# Refining a nanobody against an HTH-type transcriptional regulator

The target is a helix-turn-helix (HTH) transcriptional regulator from the TACK group of archaea, possibly a single domain of it.

Target sequence: MQSQSSIEEGKNIKKPQKAGIFEENGVLYVNGDEYIIRVTSALANSTRLFILKYIKEHESDVGEIADLIKQSKANASAQIKKLEEAGLIRTTYKPGQRGVKKITVSNVKQIVINLE

Starting nanobody: QVQLQESGGGLVQAGDSLRLSCAASGRNFEFYVMGWFRQAPGKEREFVAASLLQTYYADSVKGRFTISRNNAKNTVYLQMNSLKPEDTAVYYCVALEGRKGYDPSDESDYAYWGQGTQVTVSS

Co-folded model of the target and the binder:
């Protein structure tokens, strides 16, 4: 019988021991002050929040995102980089008509911030 | 499919204000460019305003009209202040899902159109 171990792991999900950003099954676990600030800062912008939600429905490259938000590719890259450094999105490669296409994607559905 | 229903049109005097509303059906409203076009009697349809992350205005309405949106209610608004007789028109709510290459002022980019609401400004 492993009830106490299962309950602790189920409630804590093996998190607060290590600082960092960890993703499991679409849930982003954020531990430690530096990482909490990084993730919350990445989300504290309406343009970045829009990008994050949009690419969950529409896989997009940097050029498409720049065009969508009506900003330069440089500005869009900077927004994407902040989201990527927070673990909220990632860049991947898919086959395209002209070889390999670089796209942004996100599987993050929920963010859990651990304050302790 | 997105369906659009305008409301708030009517008859007002020059200098008055009026607020148009447009309720949209469907998922993912926050990713749609929502906008307004108008057509005055005997004239071609013209761009008024649009909203996604930024707002866009025709020169003729800048400073007098304000577009805003409430994504939680799937609704876009056009606040029209300092109305003039030349603002008399049927106002159409429009929508297009945001994509590469969209032009908020190009009526051919909008896939969805409301039935229109009449605004009449008397002098």
């Amino acid at each position: 019988m492993q009830s106490q171990s299962s309950i602790e792991e189920g409630k804590n999900i093996k998190k607060p021991q290590k600082a960092g950003i960890f993703e499991e099954n679409g849930v982003l676990y954020v531990n430690g002050d530096e990482y909490i600030i990084r993730v919350t800062s990445a989300l504290a912008n309406s343009t970045r929040l829009f990008i994050l939600k949009y690419i969950k429905e529409h896989e997009s490259d940097v050029g498409e995102i720049a065009d969508l938000i009506k900003q330069s590719k440089a500005n869009a890259s900077a927004q994407i980089k902040k989201l990527e450094e927070a673990g909220l999105i990632r860049t991947t490669y898919k086959p395209g008509q002209r070889g390999v296409k670089k796209i942004t994607v996100s599987n993050v559905k929920q963010i859990v911030i651990n304050l302790e | 499919q997105v369906q659009l229903q305008e409301s708030g049109g009517g008859l007002v005097q020059a200098g008055d204000s009026l607020r148009l509303s447009c309720a949209a059906s469907g998922r993912n409203f926050e990713f749609y460019v929502m906008g307004w076009f108008r057509q005055a009697p005997g004239k071609e349809r013209e761009f008024v305003a649009a909203s996604l992350l930024q707002t866009y205005y025709a020169d003729s309405v800048k400073g007098r009209f304000t577009i805003s949106r409430n994504n939680a209610k799937n609704t876009v608004y056009l606040q029209m202040n300092s109305l003039k007789p030349e603002d008399t028109a049927v106002y159409y709510c429009v929508a297009l899902e945001g994509r590469k290459g969209y032009d908020p002022s190009d009526e051919s980019d909008y896939a969805y159109w409301g039935q229109g609401t009449q605004v009449t400004v008397s002098s």

Residues are numbered sequentially along each chain, without an antibody numbering scheme. All structures and binding changes here are computed, and none is confirmed by measurement.

The target site comprises helical residues S46, T47, L49, F50, K53, Y54, E57, D67, L68 and I69, plus loop residue K70. Initially, the nanobody's CDR1 lies against target F50, K53 and Y54, CDR2 against T47, F50 and I69, and CDR3 mainly along D67 to K70. Each round makes substitutions in the reference, the best design so far.

## Round 1: N28G, E30Y and K100H

Together, N28G, E30Y and K100H likely favor complex formation. In CDR1, E30 forms a salt bridge with target K53, whereas Y30 rests against F50 and K53 and hydrogen-bonds to the F50 backbone. G28 gives up a faint contact with target E57, and H100 in CDR3 lies against E64 and D67, as lysine does. The added aromatic packing may help, but its share is not isolated. All three substitutions enter the reference.

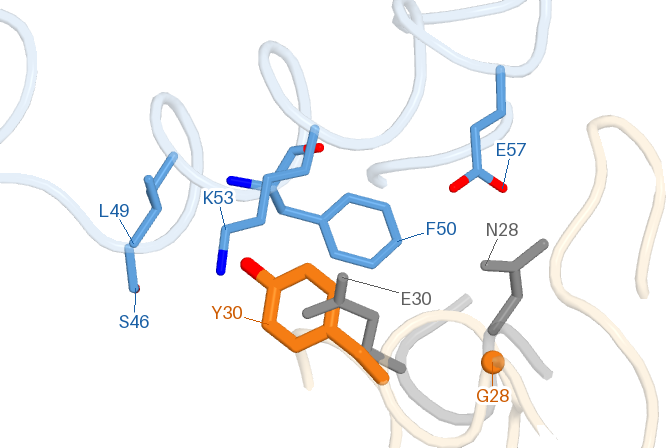
E30Y and N28G near target F50, K53 and E57, with old side chains gray, new ones orange and target residues blue. These views use one predicted model apiece and draw its polar contacts as dashes; the description keeps to bonds found in a majority of the models.

## Round 2: L53R and R99Y

The L53R/R99Y variant is predicted to be a far worse binder than the reference. It cannot be placed reliably, so its contacts are unknown. In the reference, L53 in CDR2 nestles against target T47, F50 and I69, while R99 in CDR3 only grazes Y54 and L68. A charged arginine plausibly suits the leucine's largely nonpolar surroundings poorly. Neither substitution is kept.

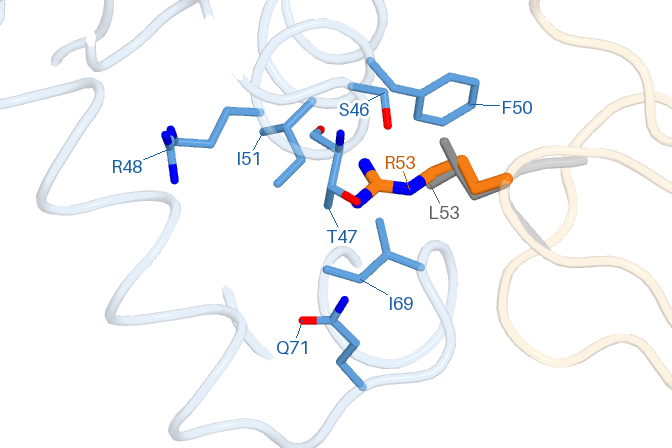
L53R laid onto the earlier design's pose, near target T47, F50 and I69.

## Round 3: L52M, L53N and R99Y

Following L52M, L53N and R99Y, predicted binding is sharply reduced, again without a dependable pose. Both CDR2 leucines normally touch target F50, and polar asparagine would replace some of that hydrophobic surface. Since R99Y appears here and in round 2, the loss cannot be assigned to position 53 alone. The reference stands.

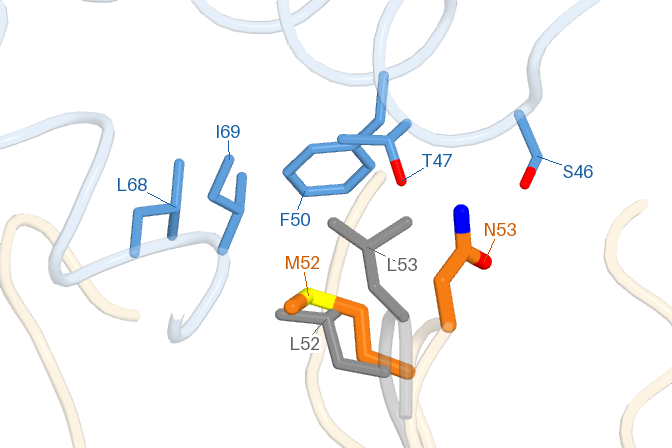
L53N and L52M laid onto the earlier design's pose, near target T47, F50 and I69.

## Round 4: Y56D and G98I

Y56D with G98I likely favors complex formation. In CDR3, G98 only brushes target Y54 and L68, but I98 fits against both and reaches F50. Filling this hydrophobic space is a plausible source of the gain. In CDR2, D56 drops tyrosine's marginal contact with target K70, and elsewhere nanobody F31 loses contact with E57. Both substitutions are carried forward.

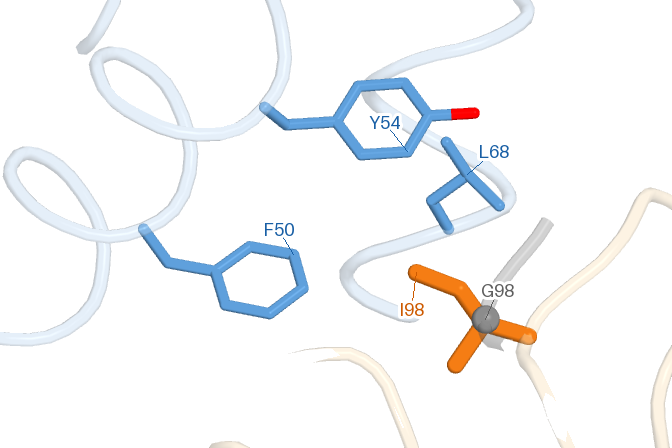
G98I beside target F50, Y54 and L68.

## Round 5: Y30S and I98G

The Y30S/I98G variant is expected to bind far more weakly than the reference and has no trustworthy pose. The substitutions remove the ring that meets target F50 and K53 and the branched chain that meets F50, Y54 and L68. Stripping two contacts from F50 at once may explain the drop. Both are discarded.

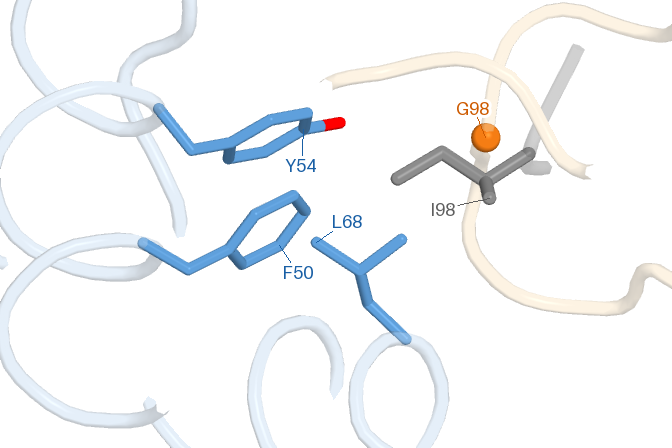
I98G beside target F50, Y54 and L68.

## Round 6: Y30E and I98G

After Y30E and I98G, modelled binding is reduced. E30 trades packing for a salt bridge to target K53, and G98 trades it for a backbone hydrogen bond to Y54. Nanobody E97 gains a hydrogen bond to target H58, while Y102 loses one to the L68 backbone. The new polar contacts apparently fall short of replacing what is lost, and the reference is unchanged.

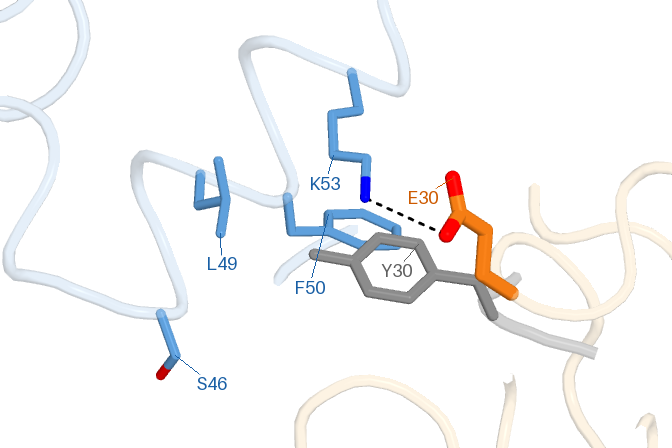
Y30E near target F50 and K53.

## Round 7: I98G and H100K

I98G with H100K likely disfavors complex formation. G98 retains only slight contact with target Y54 and L68. H100, which in this reference hydrogen-bonds to target D67, becomes a lysine lying against E64, and nanobody F31 regains E57. Rounds 5 to 7 share I98G and all lose ground, suggesting that the isoleucine matters. It stays, as does H100.

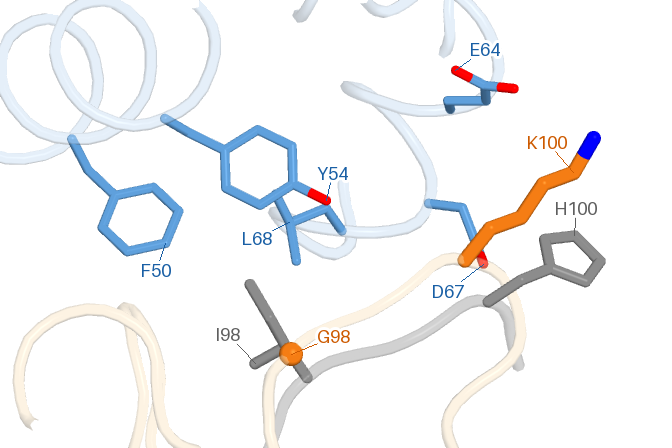
I98G and H100K with target F50, Y54, E64, D67 and L68.

## Round 8: Y30W and I98L

The Y30W/I98L variant is a far worse predicted binder than the reference. W30 keeps target F50 and K53 and adds L49, while L98 touches the same residues as isoleucine. These contacts do not explain the loss, although side-chain shape might matter. Neither substitution is adopted.

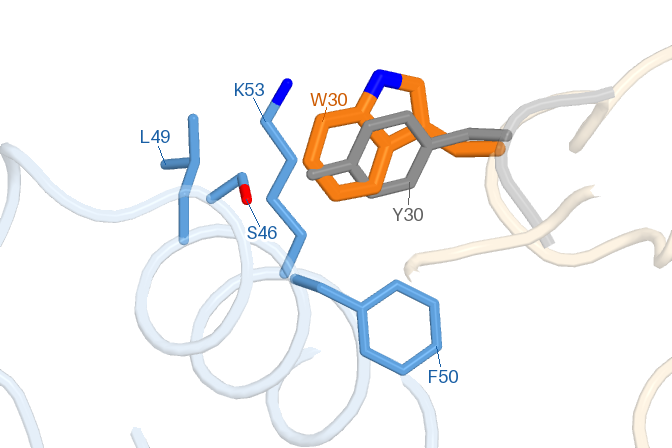
Y30W near target L49, F50 and K53.

## Round 9: L52M and Y102F

Following L52M and Y102F, computed binding falls steeply. M52 loses the leucine's contact with target F50 and only skims L68. In CDR3, F102 keeps its packing and backbone hydrogen bond with target K70, but loses both the packing against L68 and the hydrogen bond to its backbone. Phenylalanine lacks tyrosine's hydroxyl, which may anchor the ring there. The reference is retained.

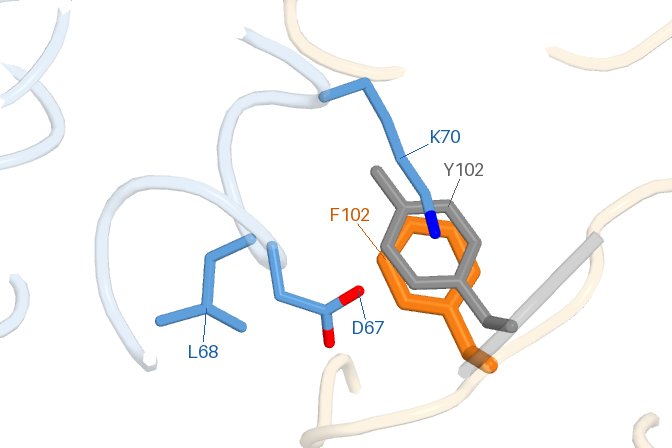
Y102F beside target D67, L68 and K70.

## Round 10: G28N, Y30E and H100K

G28N, Y30E and H100K likely leave complex formation about unaffected. N28 grazes target E57, E30 exchanges packing for the K53 salt bridge, and K100 gives up the D67 hydrogen bond, only brushing D67 and L68. This reverses round 1 at little apparent cost, so the earlier benefit may depend on context, such as whether I98 already covers target F50. The reference remains in place.

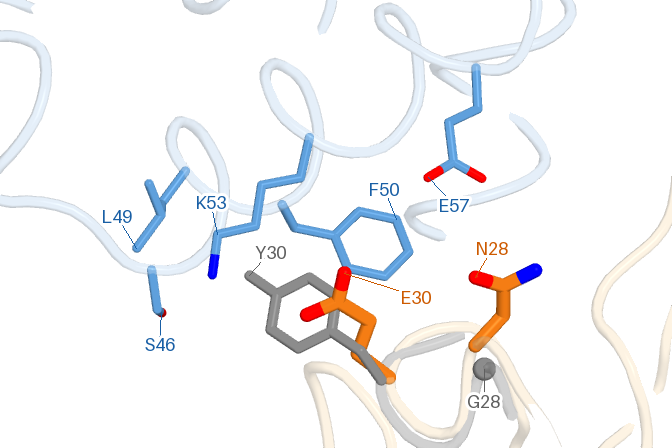
Y30E and G28N near target F50, K53 and E57.

## Round 11: Y30R, Q54R and G101P

The Y30R/Q54R/G101P variant is predicted to bind much less well than the reference, and its pose is unresolved. Arginine at 30 would face positively charged target K53. In CDR2, Q54 lightly touches target I69 and K70, so arginine there would also approach a lysine. Proline has no amide hydrogen and restricts the backbone, which could disrupt the hydrogen bond from G101 in CDR3 to target D67. Any of these may contribute, and none is kept.

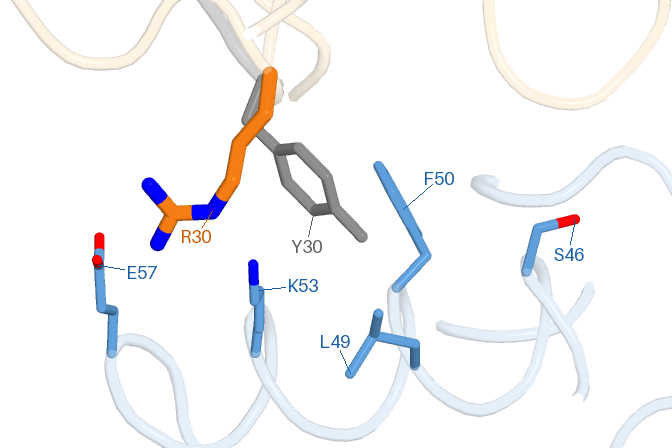
Y30R laid onto the earlier design's pose, near target F50, K53 and E57.

## Round 12: Y30E and G101F

With Y30E and G101F, expected binding is greatly reduced. E30 again replaces packing with a salt bridge to target K53. F101 leans against target D67 but loses glycine's backbone hydrogen bond to it. Because Y30E is part of the neutral round 10 variant, G101F is the likelier cause. The reference holds.

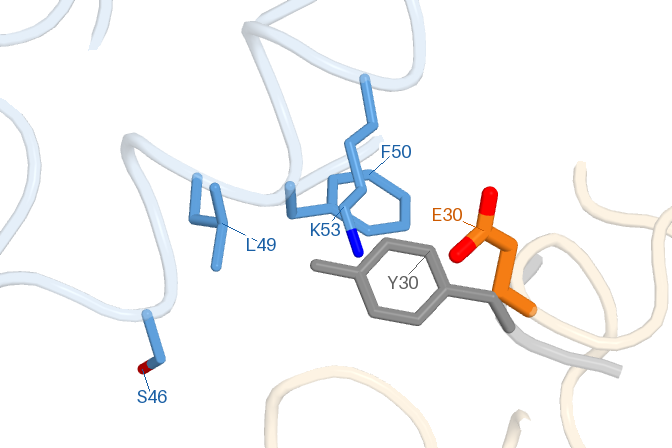
Y30E beside target L49, F50 and K53.

## Round 13: Y30L and Y102S

Y30L with Y102S likely disfavors complex formation strongly, and no reliable pose emerges. One lost ring normally meets target F50 and K53, the other L68 and K70. Serine keeps a hydroxyl but is probably too short to reproduce the contacts of Y102. Both substitutions are dropped.

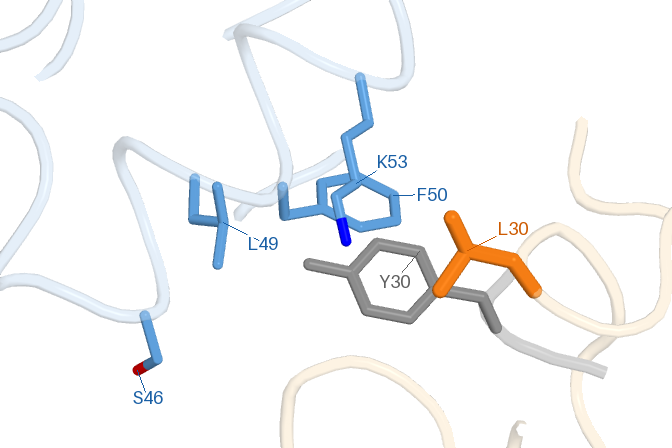
Y30L near target F50 and K53.

## Round 14: M34L and H100K

The M34L/H100K variant is a better predicted binder than the reference. Position 34 in CDR1 makes no lasting target contact with either side chain. K100 loses histidine's hydrogen bond and packing with target D67, keeping only light contact with D67 and L68. The contacts do not account for the gain, though leucine could alter the nanobody's internal packing. Both substitutions join the reference.

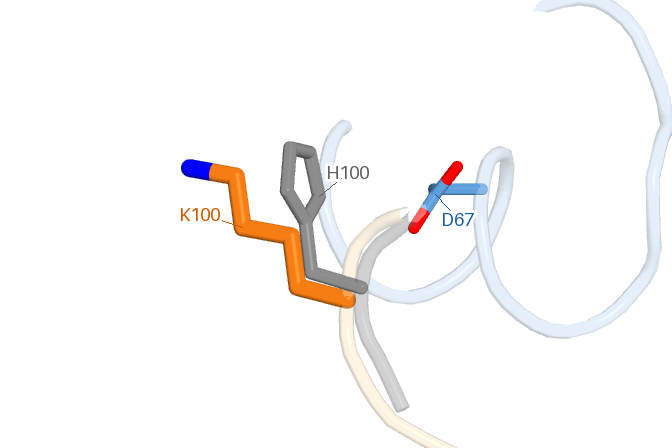
H100K beside target D67.

## Round 15: L52G and G101M

Following L52G and G101M, predicted binding drops sharply, and the variant cannot be positioned with confidence. G52 has no side chain to meet target F50, while M101 adds bulk where the nanobody backbone hydrogen-bonds to D67. As in rounds 11 and 12, this loop position may need glycine's small size or flexibility. Neither substitution is retained.

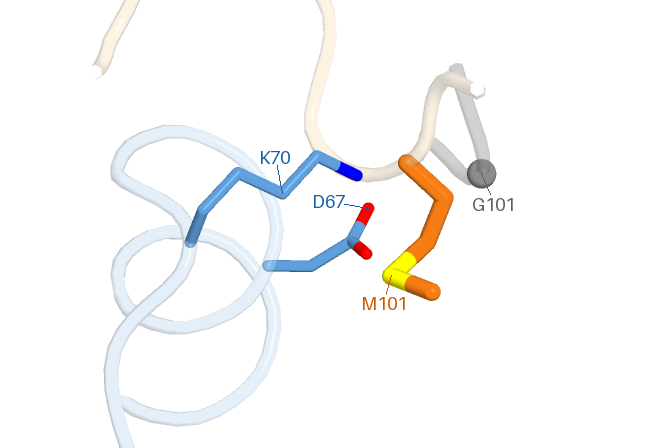
G101M laid onto the earlier design's pose, near target D67 and K70.

## Round 16: Y30L and L52M

Y30L with L52M likely disfavors complex formation. L30 keeps target K53 but loses F50, which M52 still touches. Nanobody I98 loses target Y54, while F31 gains E57 and H58, and Q54 gains a hydrogen bond to the I69 backbone. The additions apparently do not offset the thinner packing around the target's aromatic residues. The reference is unchanged.

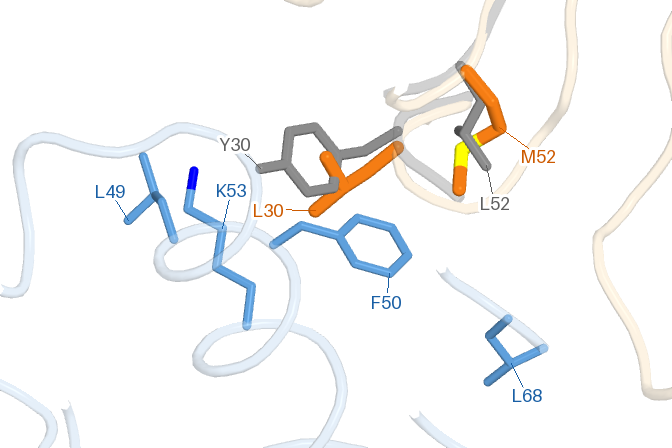
Y30L and L52M with target L49, F50, K53 and L68.

## The resulting design

The best design comes from round 14 and carries N28G, E30Y, M34L, Y56D and G98I, with position 100 back to lysine. It is predicted to bind far better than the starting nanobody, and its modelled interface is moderately confident.

Final sequence: QVQLQESGGGLVQAGDSLRLSCAASGRGFYFYVLGWFRQAPGKEREFVAASLLQTDYADSVKGRFTISRNNAKNTVYLQMNSLKPEDTAVYYCVALEIRKGYDPSDESDYAYWGQGTQVTVSS

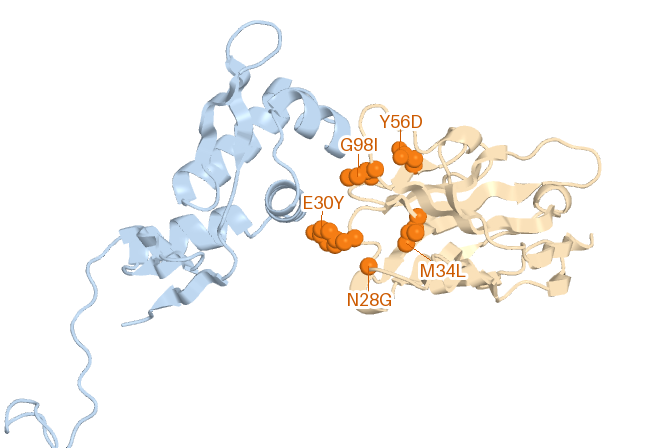
The final complex, with the target pale blue, the nanobody pale orange and side chains that differ from the start as orange spheres.

## What this target wants

The predictions favor hydrophobic coverage of target F50, supplied by nanobody Y30, F31, L52, L53 and I98. They favor isoleucine at 98 to bridge target F50, Y54 and L68, and leucines at 52 and 53. Aromatic F31, never varied, also meets target K53 and Y54. Tyrosine suits position 30, although glutamate can be tolerated.

Along target D67 to K70, the predictions favor glycine at nanobody position 101 and tyrosine at 102, which together form hydrogen bonds with D67, L68 and K70.

They argue against polar or charged residues at 53, glycine at 98, proline or bulky residues at 101, and replacing Y102. Even conservative swaps, such as L52M or Y30W with I98L, appear in weaker predicted binders. Because substitutions are always tested in combination, each single-position preference remains an inference.